A nanobody against an FmdE family protein

The target is an FmdE family protein from Hyphomicrobiales bacteria, possibly a single domain of it. Its binding site spans strands, loops and a helical stretch. No binder here was made or assayed: structures and outcomes alike are computed.

Target: MRRLLVLLAVIHLSLSQVRAETAQDWATLGARVHGGYGAFIPLGVKIGLDAREKLKAGPRELSVLYFDNPKAPCACFADGIAIATVASPGQRSLVMASEQAPDMAAAVIVIRPRKGGPGLKYTIPMASLPRLAEINKRVQDPVVRHDAVMKMDGLFAVTAAD

Starting nanobody: QVQLQESGGGLVQAGGSLRLSCAASGNTFGIAYMGWYRQAPGKEREFVAGILEGSTGYADSVKGRFTISRDNAKNTVYLQMNSLKPEDTAVYYCAAATRDFKKSYWGQGTQVTVSS

Numbering is sequential along each chain, not by an antibody scheme. Initially, the binder's CDR3 loop lies against target Met104, Lys121 and the strand around Val158, while CDR2 meets Pro125 and Phe156. Each mutant is built from, and compared with, the best design so far, called the reference.

Where phenylalanine replaces Leu52 in CDR2, predicted affinity climbs. Leucine rests on target Pro125 and Phe156; the ring keeps both and reaches Ala157, probably covering this nonpolar patch more fully. Contacts also shift elsewhere, with framework Arg45 gaining a salt bridge to target Asp103. This mutant becomes the reference.

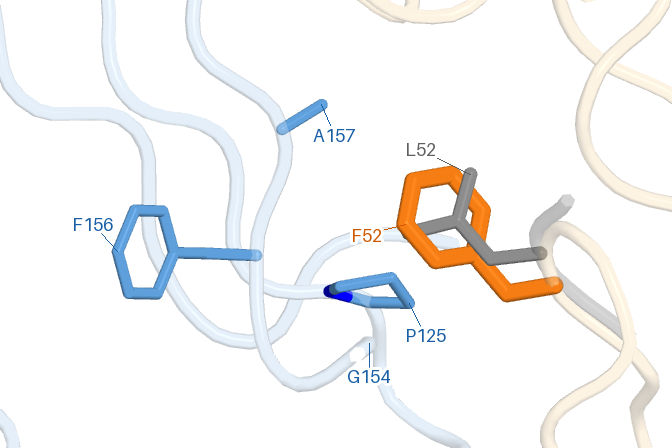
Phenylalanine in place of Leu52 near target Pro125, Phe156 and Ala157, with the old side chain gray, the new one orange and target residues blue. Each close-up shows one of several predicted models, with close polar atoms joined by dashes; only those that persist from model to model count as bonds in the text.

Judged against the reference, glutamine in place of Asp100 in CDR3 confers greatly diminished predicted binding. Aspartate lies against target Lys121 and Thr159, with a backbone hydrogen bond to the lysine. Glutamine keeps only Thr159, suggesting that a negative charge helps hold the loop beside Lys121.

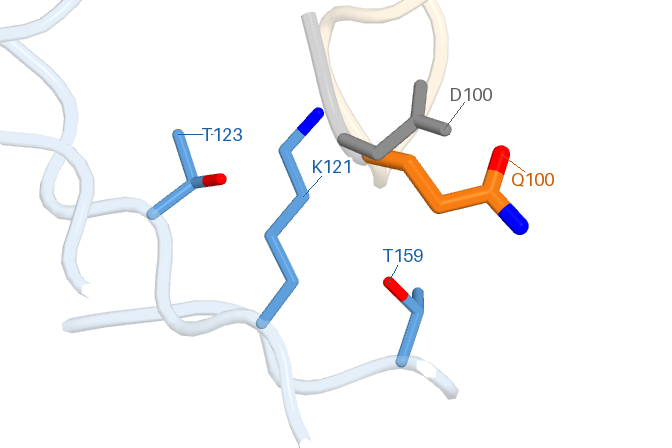
Glutamine in place of Asp100, with target Lys121, Thr123 and Thr159.

With proline in place of the binder's Lys102, modelled affinity moves sharply downward. A salt bridge to target Asp162 disappears, and proline only grazes Lys121. Proline also restricts the backbone, so both charge and CDR3 shape may matter.

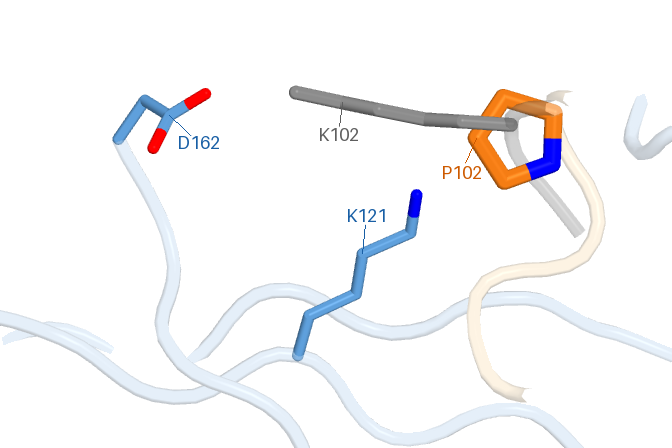
Proline in place of Lys102, with target Lys121 and Asp162.

The mutant with serine in place of Gly57 and aspartate in place of Thr98 ranks above the reference for predicted binding. Glycine hardly reaches the target, whereas serine hydrogen-bonds to the backbone of Ala127 and sits against Ala127 and Arg131. Neither residue at 98 makes steady contact. Elsewhere, Asp100 gains a salt bridge to target Lys121, and Arg45 loses its contacts. Serine offers the more visible explanation, but neither mutation is isolated. Both enter the reference.

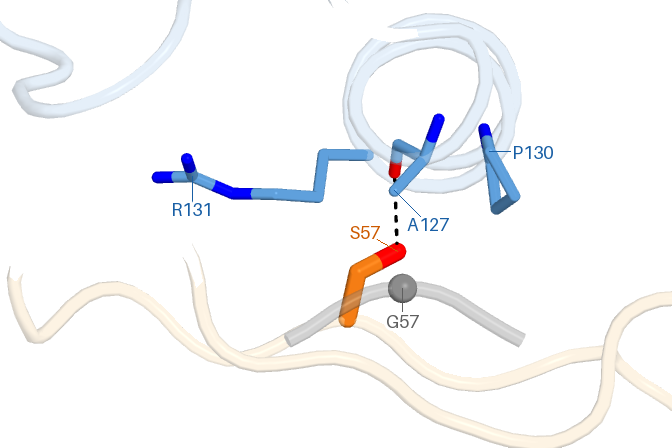
Serine in place of Gly57, with target Ala127, Pro130 and Arg131.

Serine in place of Thr56, together with alanine in place of Ser57, is likely a major setback. Position 56 just brushes target Arg131 either way. Alanine preserves the packing on Ala127 and Arg131 but has no hydroxyl, and the hydrogen bond goes, a plausible cause of the drop.

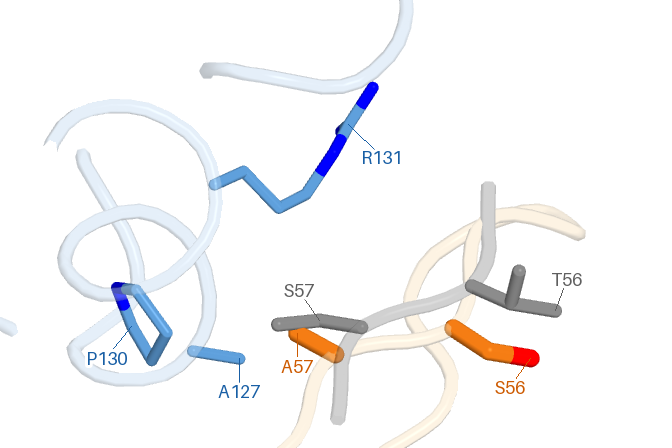
Alanine in place of Ser57 and serine in place of Thr56, with target Ala127, Pro130 and Arg131.

Where isoleucine replaces Ala95 at the base of CDR3, computed affinity falls. Both touch target Met104, but binder Tyr37 loses that contact and the Asp100 salt bridge breaks, despite new contacts elsewhere. The branched side chain may displace its neighbors.

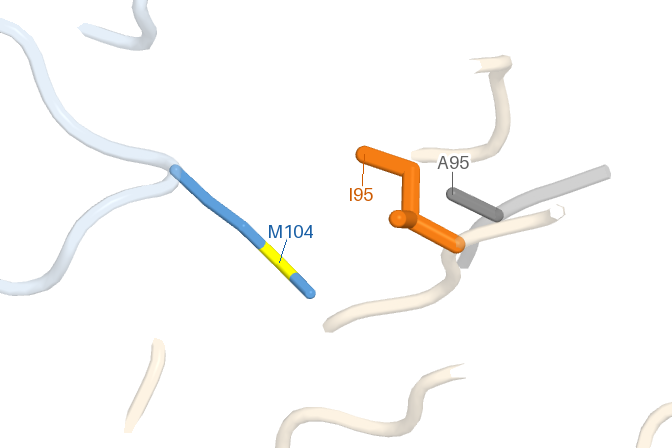
Isoleucine in place of Ala95, with target Met104.

Against the reference, isoleucine in place of Phe52 with valine in place of Thr56 confers much weaker predicted binding. The ring covers target Pro125, Gly154, Phe156 and Ala157; isoleucine merely skims Pro125 and Gly154. The Asp100 salt bridge also goes, while position 56 stays marginal. As with leucine, an aliphatic side chain seems to fill this patch less well.

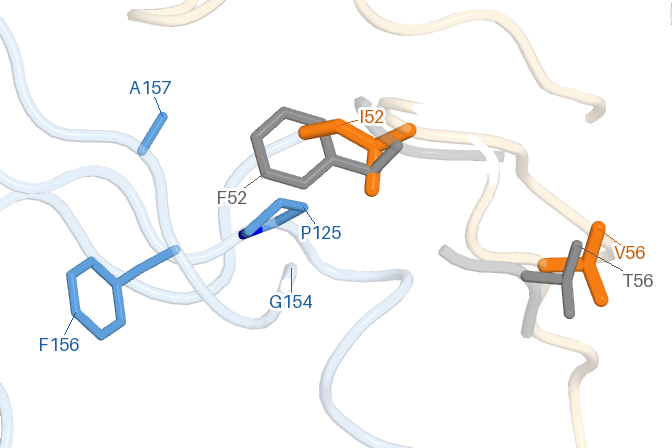
Isoleucine in place of Phe52 and valine in place of Thr56, with target Pro125, Gly154, Phe156 and Ala157.

With phenylalanine in place of Tyr33 in CDR1 and threonine in place of the binder's Ser104, predicted affinity hardly moves. The ring keeps target Ala127 and adds Met104, which threonine also meets more closely than serine does. Extra contact need not mean better binding, and the reference stays.

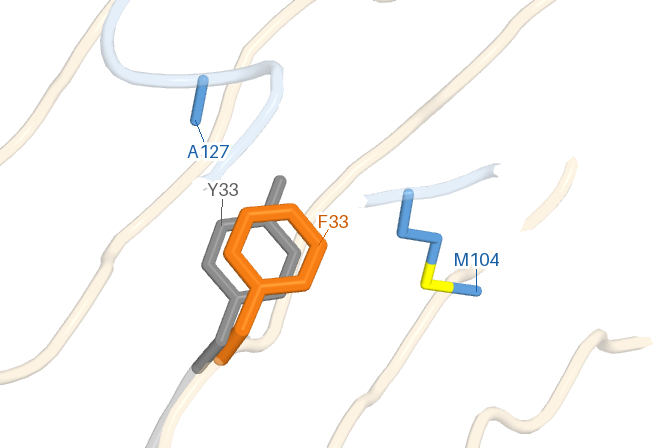
Phenylalanine in place of Tyr33, with target Met104 and Ala127.

The mutant with glycine in place of Ser55 and threonine in place of Asp100 ranks below the reference for predicted binding. Glycine gives up serine's hydrogen bond to the target's Asp153 backbone and its contact with Gly154. Uncharged threonine leaves Lys121 for Thr159, forfeiting the salt bridge. Either loss could be responsible.

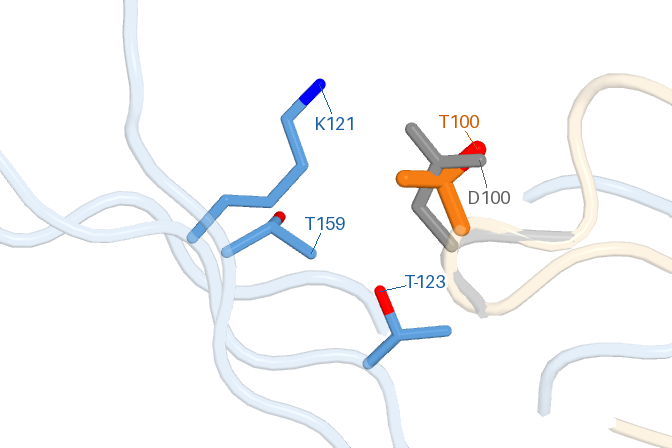
Threonine in place of Asp100, with target Lys121, Thr123 and Thr159.

Proline in place of Ser57 is likely a setback. Like alanine, it fits against target Ala127 and Arg131 without the hydrogen bond. This mutation comes alone, strengthening the inference that packing is not all serine provides, although proline may also strain the backbone.

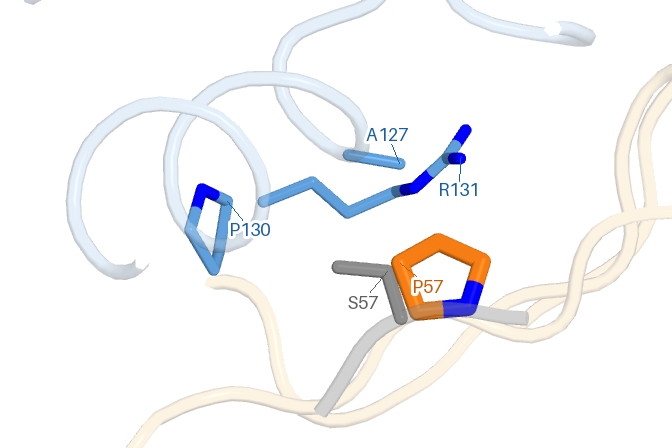
Proline in place of Ser57, with target Ala127, Pro130 and Arg131.

Where aspartate replaces Ser57 and valine replaces Asp100, predicted affinity drops steeply. The binder adopts a different pose: position 57 leaves target Ala127 and Arg131 for Met104, and position 100 leaves Lys121 to graze Pro73. Losing both polar anchors may unsettle the original arrangement.

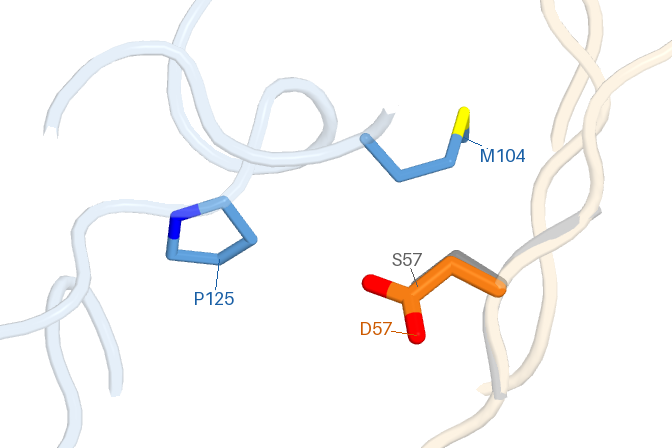
Aspartate in place of Ser57, with target Met104 and Pro125 and the old binder laid onto the new pose.

Judged against the reference, glutamate in place of Asp100 with tyrosine in place of Phe101 confers far poorer modelled binding. Glutamate keeps the salt bridge to target Lys121 and adds Thr159. Tyrosine retains the ring's contacts with Pro102, Met104, Thr123 and Pro125, and adds Ala105. These contacts do not explain the loss.

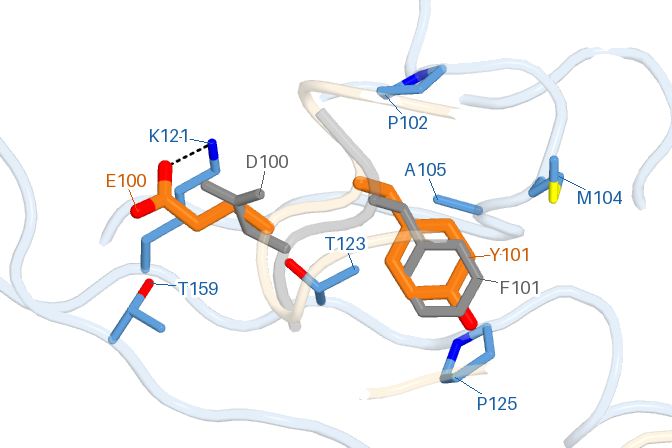
Tyrosine in place of Phe101 and glutamate in place of Asp100, with target Pro102, Met104, Lys121, Thr123, Pro125 and Thr159.

With glycine in place of Ala32 and glutamate in place of Asp100, predicted affinity moves upward. Position 32 has no steady target contact before or after. The longer glutamate holds Lys121 while packing against and hydrogen-bonding to Thr159. That may explain the gain, though glycine could contribute indirectly. Both mutations enter the reference, and suspicion for the previous loss shifts toward Tyr101.

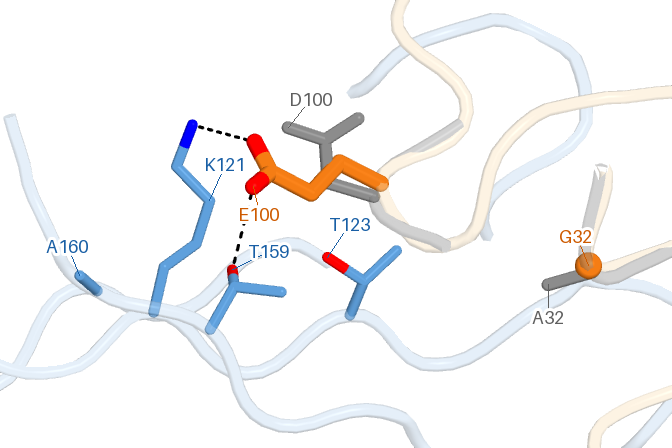
Glutamate in place of Asp100 and glycine in place of Ala32, with target Lys121, Thr123, Thr159 and Ala160.

The mutant with leucine in place of Tyr58 and tyrosine in place of Phe101 ranks far below the reference for predicted binding. Position 58 remains at the fringe of target Pro130. Tyr101 loses target Pro102, and binder Phe52 loses Phe156 and Ala157. Both Tyr101 mutants fare badly, hinting that a hydroxyl is hard to accommodate in this largely nonpolar patch.

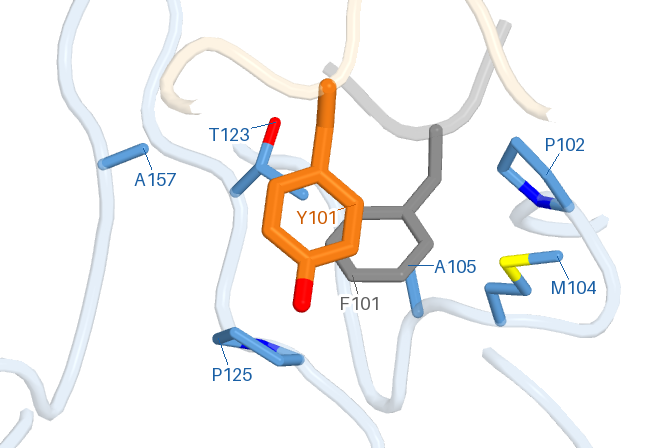
Tyrosine in place of Phe101, with target Pro102, Met104, Thr123 and Pro125.

Phenylalanine in place of Tyr58, together with valine in place of Phe101, is likely a severe setback. Position 58 again scarcely touches the target. Valine keeps Met104 and Thr123 and adds Ala105, but loses Pro102 and Pro125, while binder Glu100 stops packing on Lys121. Valine seems too small to span the patch, although a cost from changing Tyr58 cannot be excluded.

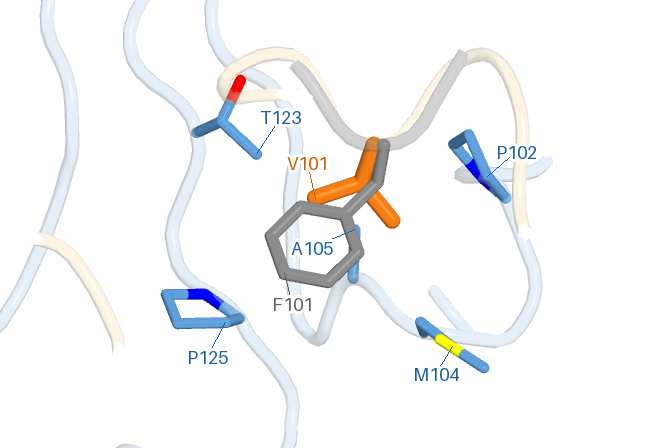
Valine in place of Phe101, with target Pro102, Met104, Ala105, Thr123 and Pro125.

Where phenylalanine replaces Tyr33 and aspartate replaces Arg99, computed affinity declines. The ring loosens from target Met104 and Ala127. Aspartate still touches Ala157 but lacks arginine's hydrogen bond to the Val158 backbone. Since Phe33 appeared in an earlier neutral pair, losing the long, hydrogen-donating arginine is the likelier cause.

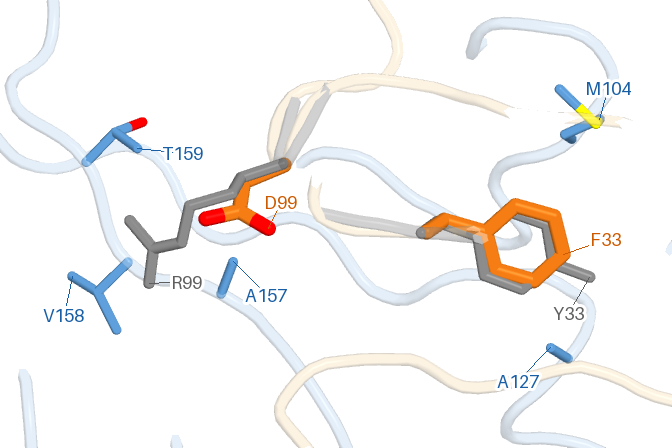
Aspartate in place of Arg99 and phenylalanine in place of Tyr33, with target Met104, Ala127, Ala157 and Val158.

The best design overall carries Gly32, Phe52, Ser57, Asp98 and Glu100. Its predicted binding is far better than the starting design's, and its interface is modelled with confidence.

Final nanobody: QVQLQESGGGLVQAGGSLRLSCAASGNTFGIGYMGWYRQAPGKEREFVAGIFEGSTSYADSVKGRFTISRDNAKNTVYLQMNSLKPEDTAVYYCAAADREFKKSYWGQGTQVTVSS

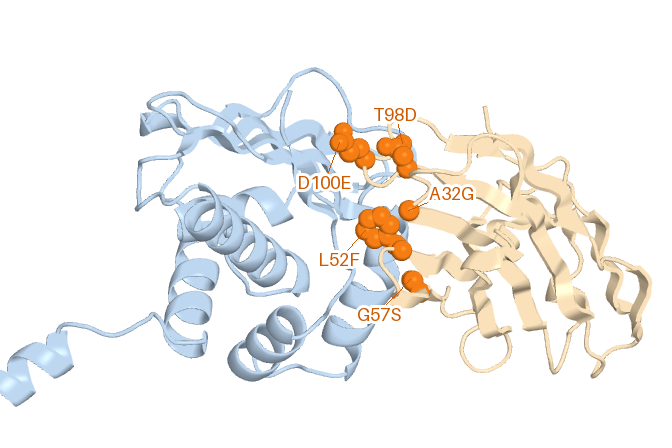
The final complex, with the target pale blue, the binder pale orange and side chains that differ from the start as orange spheres.

For this target, the predictions favor phenylalanine at binder position 52, over target Pro125, Phe156 and Ala157, and at 101, over Pro102, Met104, Thr123 and Pro125. Around these rings they favor polar anchors: an acid at 100 for Lys121, with glutamate also reaching Thr159, and Ser57, Ser55 and Arg99 bonding to the target backbone at Ala127, Asp153 and Val158, respectively. Framework Phe47 and Trp106 add packing, and Asp60 and Lys63 pair with target Lys137 and Glu134, though none of these framework positions is varied here.

The predictions disfavor a neutral residue at 100, an aliphatic one at 52, added bulk at 95, and proline at 57 or 102. They also argue against tyrosine or valine at 101 and against giving up Ser55 or Arg99, but that evidence comes only from paired mutations.